# Substitutions in a minibinder against GDP-mannose pyrophosphatase

The target was a bacterial GDP-mannose pyrophosphatase: MGAVVPRVEPKMIEPWPEISRRTLLTTPVFTLGERLRCHPTSGAAHPFYVLETGSWVNIIPITEAGEVVFVRQYRHGTGQVHLEIPGGLVDAGEEPEKAAVRELLEETGYAGEVAYLGEVHSNPAILNNTTYSYVVRNARRVAVPELDATEEIEVVTHPLTAVPDLIRTRVITHALVICAFHHLGLLAG

The starting minibinder was: MRIEDLTPEEAVQKMNMRLDRMRREAKRAARRLYKGDPEKQAAYRAEKEVEVQALRAKFEAKLRELQ

The predicted pose of the binder on its target:
């Protein structure tokens, strides 16, 4: 099978040319935008909607003993408490790695040896942001965690080896948390 | 963790970290809500600073209560 295959011109998915865009709504946490775009074949104009947000980081902190430092938080989107890894928004002008170190310290009091794991688009159908994932190895508590009187975050630990079961049994249901553990190489199959 | 489990220095450190987080969130929101309008951005941040100072007062009162 060393022969050159003739080039075939298949029907391909093409980008939709954008005619215009406008802001529909701005809140403290996102902007809802409208994109007017042309269907690439018909030329007909259609509106599409995008939530414009900042980029996000999350962090898998792993202690010397092999424990993952998780957080439990009430999430207004689902109205439920979720088991997650530390994370938050990247500030304007801030490098994602610095945001990761900052968020980990603020939420848990932990610090350690940071390394980049990977990045994803959380929902490219309607969101225009990127989530960057980091691991922090030899994580140890170096500061005080959130105070009880204003507690919005609970710090808990689980063995790294337990994480596949936490995902399988739906104790962890946050997609970006699962993606971070995939980047780490924990979820092989 | 309970506030009474902290030294005064630890409690102050935690308080300052929480207040700084609130200020960062306010600055981010101000830039989004009032893009290109520094006077409105400053007014928004000033309004949010009232909330920051109220929380500081609560923390400080709690710390005094524990002495």
């Amino acid at each position: 099978m060393g022969a050159v295959v003739p080039r075939v011109e298949p029907k391909m998915i093409e980008p939709w040319p954008e005619i215009s865009r406008r802001t529909l709504l701005t809140t403290p946490v996102f902007t809802l935008g409208e994109r007017l775009r042309c269907h690439p074949t018909s030329g007909a104009a259609h509106p599409f909607y995008v939530l414009e947000t900042g980029s996000w980081v999350n962090i898998i902190p792993i202690t010397e003993a092999g424990e993952v430092v998780f957080v439990r938080q009430y999430r207004h989107g689902t109205g439920q408490v979720h088991l997650e890894i530390p994370g938050g928004l990247v500030d304007a002008g801030e490098e994602p790695e610095k945001a990761a170190v900052r968020e980990l310290l603020e939420e848990t009091g932990y610090a350690g040896e940071v390394a980049y794991l990977g990045e994803v688009h959380s929902n490219p159908a309607i969101l225009n942001n990127t989530t960057y994932s980091y691991v922090v190895r030899n994580a140890r508590r170096v500061a005080v965690p959130e105070l009880d009187a204003t507690e919005e975050i609970e710090v808990v630990t689980h063995p790294l080896t337990a994480v596949p079961d936490l995902i399988r049994t739906r104790v962890i249901t946050h997609a970006l948390v699962i993606c971070a553990f995939h980047h780490l190489g924990l979820l092989a199959g | 963790m309970r506030i009474e489990d902290l030294t005064p220095e630890e409690a102050v450190q935690k308080m300052n970290m929480r207040l700084d987080r609130m200020r960062r969130e306010a600055k981010r929101a101000a830039r989004r809500l009032y893009k290109g309008d520094p006077e409105k951005q400053a007014a928004y941040r000033a309004e949010k600073e009232v909330e920051v100072q109220a929380l500081r007062a609560k923390f400080e009162a709690k710390l005094r209560e524990l002495q």

All structures and binding outcomes here come from computed models of the complex, and none was measured.

## R18N and R21K

In silico, this mutant's affinity was on par with the starting design, which remained the running best. On the binder's first helix, Arg18 had formed salt bridges with target Glu146 and Glu152, and Arg21 with target Glu103, Glu106 and Glu107. Asparagine and lysine only grazed the target. The contacts don't explain why losing those bridges cost so little.

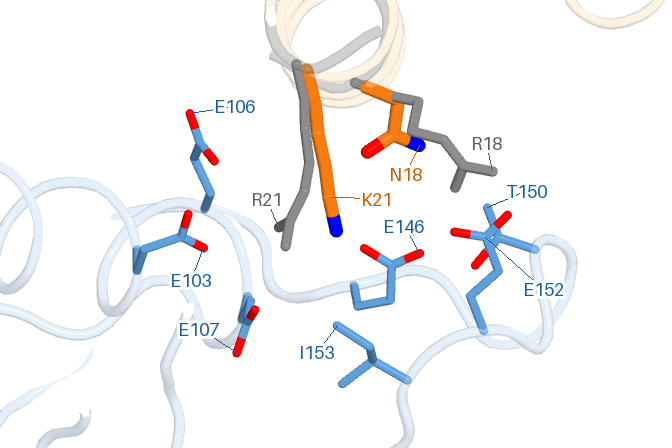
R18N and R21K near target Glu103, Glu106, Glu107, Glu146 and Glu152, with old side chains gray, new ones orange and target residues blue. Each close-up shows one of several predicted models, with close polar atoms joined by dashes; a bond that most other predictions lack is treated as absent in the text.

## M1Y and A29F

With these substitutions, the binder was predicted to bind about as strongly, and the running best stayed unchanged. Its Met1 had rested on target Pro145, and its Ala29 on target Pro28. The mutant could not be placed reliably, so what the two aromatic rings touched is unknown.

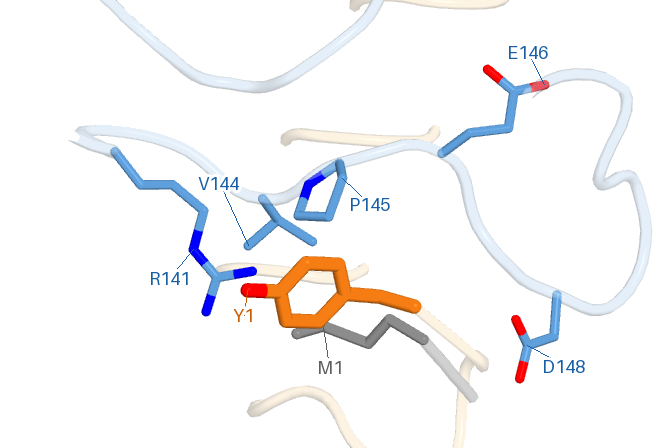
M1Y, overlaid on the earlier pose, near target Val144, Pro145 and Asp148.

## E10S and R24F

This mutant was expected to bind less tightly than the running best. Binder Glu10 had packed against target Val144, while binder Arg24 paired with target Asp91 and Glu106. Phenylalanine removed a positive charge near target Arg102, but losing the salt bridges may have outweighed that relief. The new arrangement was uncertain.

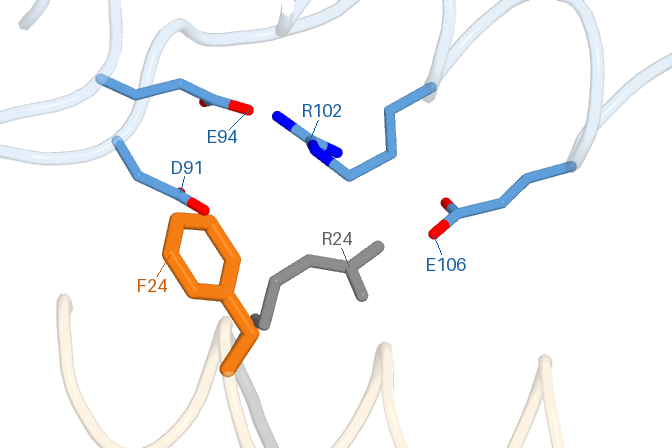
R24F, overlaid on the earlier pose, near target Asp91, Arg102 and Glu106.

## M17E and R32E

Computed affinity declined relative to the running best. Binder Met17 had lain against target Leu105 and Glu106, and binder Arg32 against target Thr26, Val29 and Phe30. No dependable structure emerged, though a new negative charge beside Glu106 would plausibly be repelled.

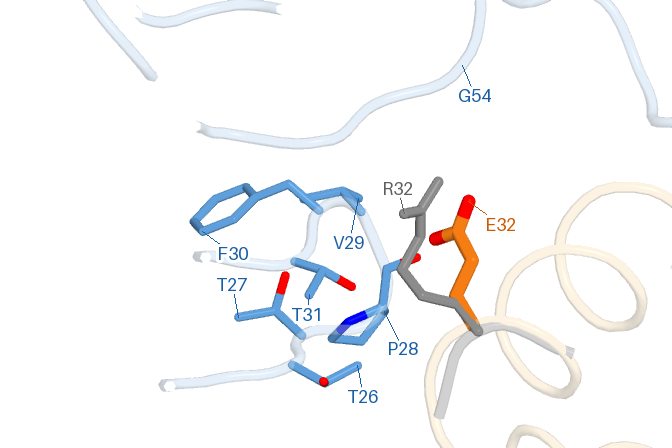
R32E, overlaid on the earlier pose, near target Thr26, Val29 and Phe30.

## R24N and L33Y

Edited this way, the binder was predicted to bind less strongly. Neutral asparagine could not keep the salt bridges of binder Arg24, and tyrosine may have been too bulky where binder Leu33 met target Thr26, Thr27 and Pro28. Without a trustworthy pose, either could be responsible.

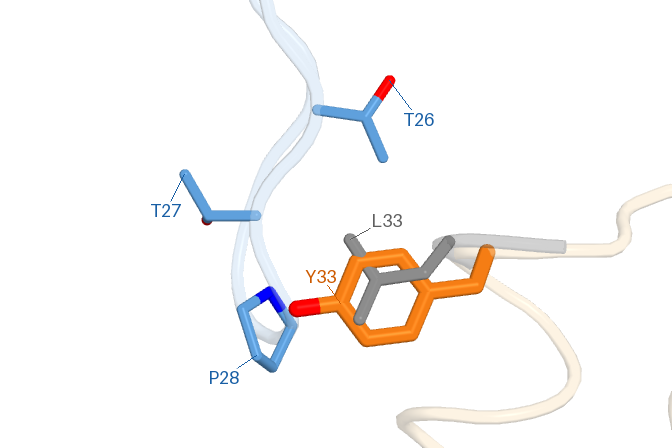
L33Y beside target Thr26, Thr27 and Pro28.

## A29W and V52I

The models suggested a looser hold than the running best's. Binder Ala29 had touched target Pro28, whereas Val52, on the binder's second helix, had no steady partner on the target. Tryptophan's contacts could not be determined, and isoleucine might have acted through the binder's own fold, so the cause remained open.

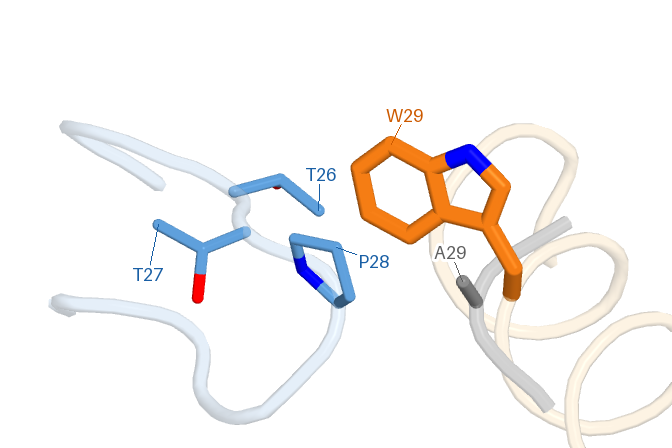
A29W beside target Thr26, Thr27 and Pro28.

## R21H and F59Q

In silico, affinity fell below that of the running best. Histidine, shorter and mostly neutral, probably made a poor replacement for binder Arg21 among the target's glutamates. Glutamine also removed the binder's Phe59 ring from target Leu147. The mutant's placement was too uncertain to confirm either explanation.

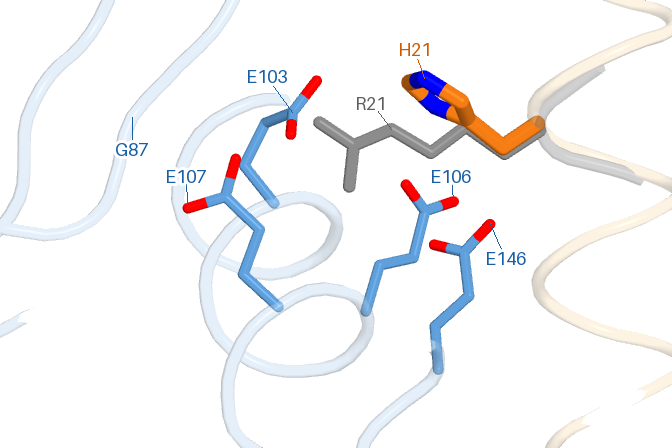
R21H near target Glu103, Glu106 and Glu107.

## E10V and L33E

With this pair, the binder was expected to bind less strongly. Valine shortened the binder side chain beside target Val144, and glutamate put a charge where binder Leu33 had covered target Thr26 to Pro28. Losing that nonpolar contact is a plausible cause, although the models settled on no pose.

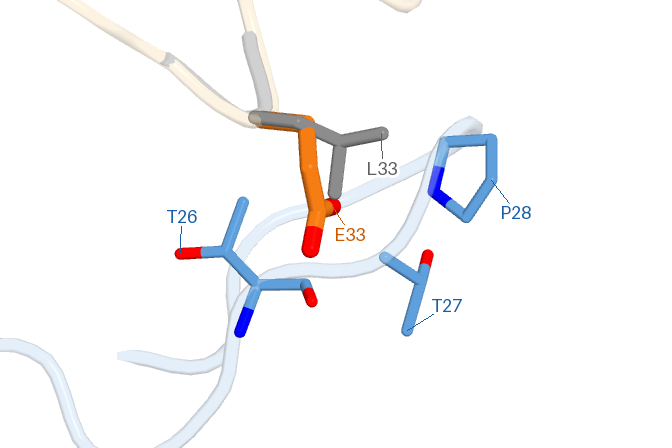
L33E, overlaid on the earlier pose, near target Thr26, Thr27 and Pro28.

## R2S and R28I

This mutant was predicted to bind less tightly than the running best. Binder Arg2 had only brushed target Asp148, but binder Arg28 had both packed against target Leu89 and paired with Asp91. Isoleucine offers nonpolar surface without the charge, which may account for the decline. Its actual contacts were unresolved.

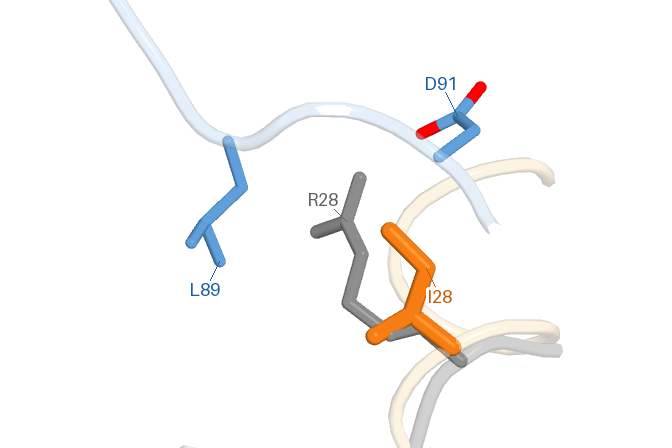
R28I beside target Leu89 and Asp91.

## M1V and F59W

Computed affinity improved, and this mutant became the running best. Binder Met1 had touched target Pro145 and shared a backbone hydrogen bond with Asp148; Val1 instead leaned on target Leu147. Binder Trp59 only skimmed that leucine, where Phe59 had packed against it. The nonpolar valine–leucine pairing may have helped, but neither substitution was tested alone.

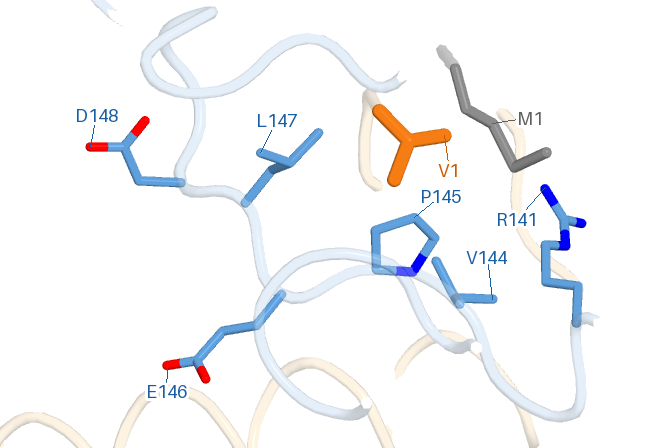
M1V near target Pro145, Leu147 and Asp148.

## Q13V and R21W

Adding these substitutions was predicted to weaken binding greatly. Binder Gln13 had scarcely reached target Val144, while binder Arg21 had bridged to target Glu103, Glu106 and Glu107. No reliable pose was found, but a large, uncharged ring seems ill suited to that acidic cluster.

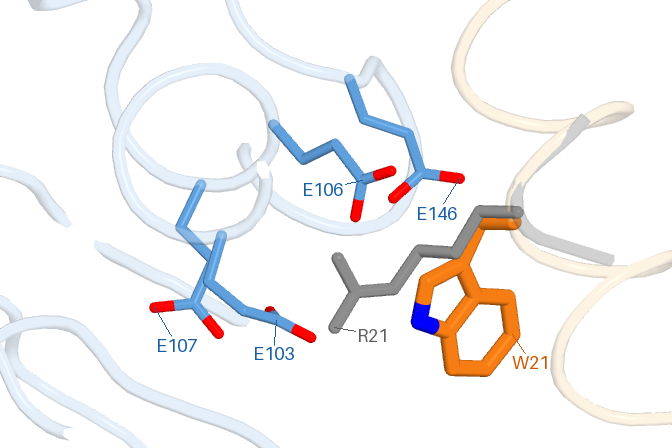
R21W near target Glu103, Glu106, Glu107 and Glu146.

## V1E and R28G

This mutant was expected to bind less tightly than the running best. A charge replaced the binder valine beside target Leu147, and glycine left no side chain to reach target Leu89 or Asp91. Glycine can also destabilize a helix. With the complex poorly defined, these remain possible explanations only.

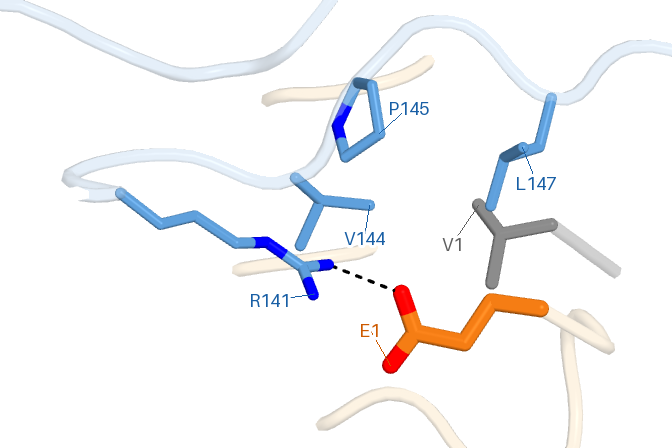
V1E near target Val144, Pro145 and Leu147.

## R28F and R32M

In silico, affinity dropped far below that of the running best. Besides packing, binder Arg28 had supplied a salt bridge to target Asp91, and binder Arg32 hydrogen bonds to the backbone of target Pro28 and Glu52. Neither new side chain could supply those polar links, a likely reason for the drop, though the mutant's position was unclear.

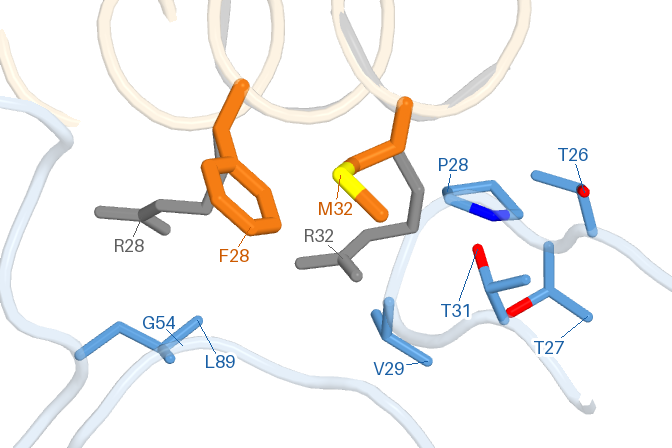
R28F and R32M, overlaid on the earlier pose, near target Thr26, Pro28, Val29 and Leu89.

## E10Q and K14A

With these substitutions, the binder was predicted to bind far more strongly, and it became the running best. Binder Gln10 touched target Val144 just as glutamate had. Binder Lys14 had packed against target Val144 and Leu147; Ala14 sat against Glu146 and Leu147 and formed a backbone-to-backbone hydrogen bond with the latter.

Binder Arg18 also gained a hydrogen bond to the Leu147 backbone, and binder Met17 traded target Leu105 for Glu146. The small alanine may have let this target loop settle closer to the helix, though its effect was not isolated.

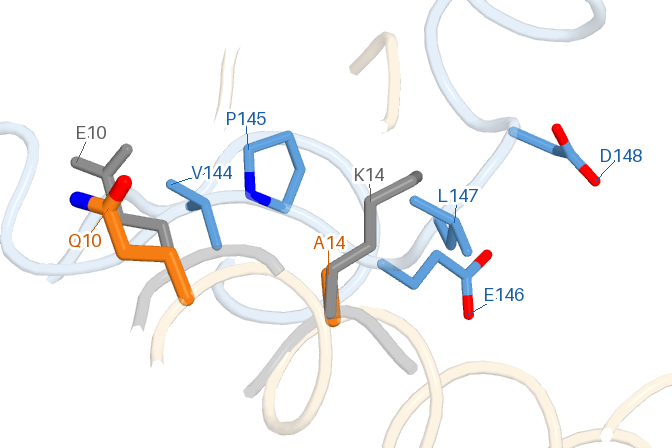
E10Q and K14A along the target stretch from Val144 to Asp148.

## A14I and R28M

This mutant was expected to bind far less tightly than the running best. Branched isoleucine may have crowded the close approach of binder Ala14 to target Leu147, while methionine gave up binder Arg28's pairing with target Asp91. No credible pose was available to distinguish the two.

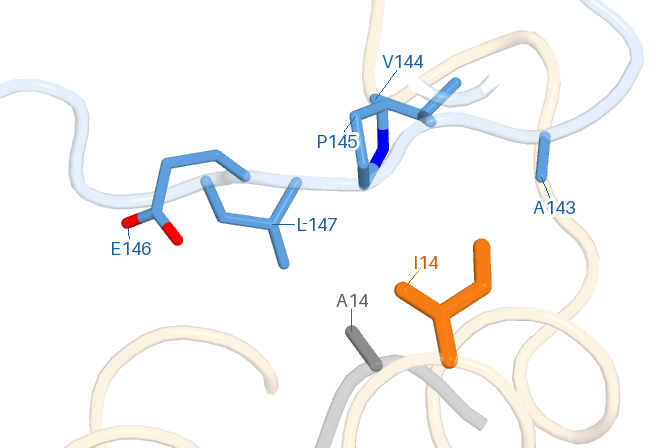
A14I near target Val144, Glu146 and Leu147.

## Q10E and M17F

Computed affinity improved, making this mutant the running best. Binder position 10 returned to glutamate and still touched target Val144. Binder Met17 had contacted target Glu106, Pro145 and Glu146; Phe17 kept both glutamates and reached Leu105 and Ala143 in place of the proline. Binder Gln13 gained a hydrogen bond to the Val144 backbone. The ring plausibly filled this partly nonpolar site better, although the restored glutamate may have contributed.

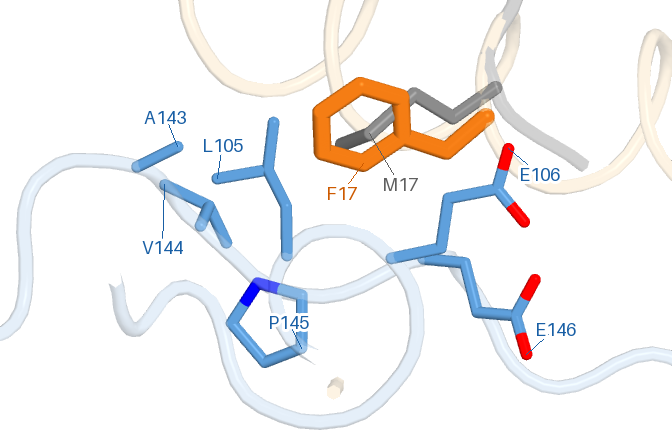
M17F among target Leu105, Glu106, Ala143 and Glu146.

## F17T and A29W

Edited this way, the binder was predicted to bind less strongly. Binder Thr17 retained target Glu106 and Glu146 but lost Leu105 and Ala143, and binder Gln13 lost its hydrogen bond. Binder Trp29 rested on target Pro28 as alanine had, while binder Arg32 gained a hydrogen bond to target Thr31. The lost contacts point toward position 17 without clearing the tryptophan.

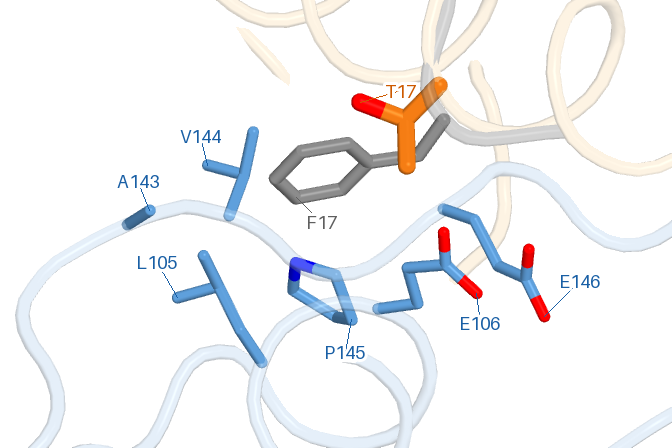
F17T among target Leu105, Glu106, Ala143 and Glu146.

## What this target wants from a binder

The best design overall carried M1V, K14A, M17F and F59W. Its interface was modelled with confidence, and it was predicted to bind far better than the start.

Its sequence was: VRIEDLTPEEAVQAMNFRLDRMRREAKRAARRLYKGDPEKQAAYRAEKEVEVQALRAKWEAKLRELQ

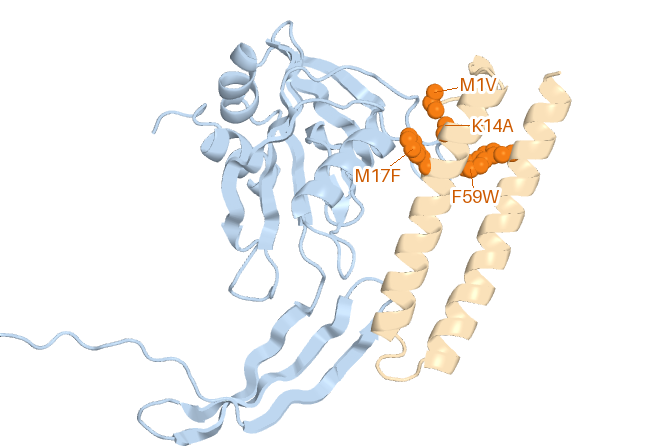
The final complex, with the target pale blue, the binder pale orange and side chains that differ from the start as orange spheres.

The predictions favor a close fit to the target loop from Ala143 to Ala149. On the binder, that means a small residue at 14, an aromatic ring at 17 that also reaches target Leu105, and nonpolar side chains at 1 and 59 around target Leu147. Binder Gln13 and Arg18 add hydrogen bonds to the loop's backbone.

Further along the first helix, they favor positive charge at binder positions 21, 24 and 28, facing target Glu103, Glu106, Glu107 and Asp91. Arginine served at each, though lysine at 21 was tolerated alongside R18N. Binder Arg32 and Leu33 cover the target stretch from Thr26 to Phe30.

The models argue against neutralizing binder positions 21, 24 or 28, putting acids at 1, 17, 32 or 33, enlarging 14 or shrinking 17. Because every substitution came in a pair, each of these single-position preferences is an inference.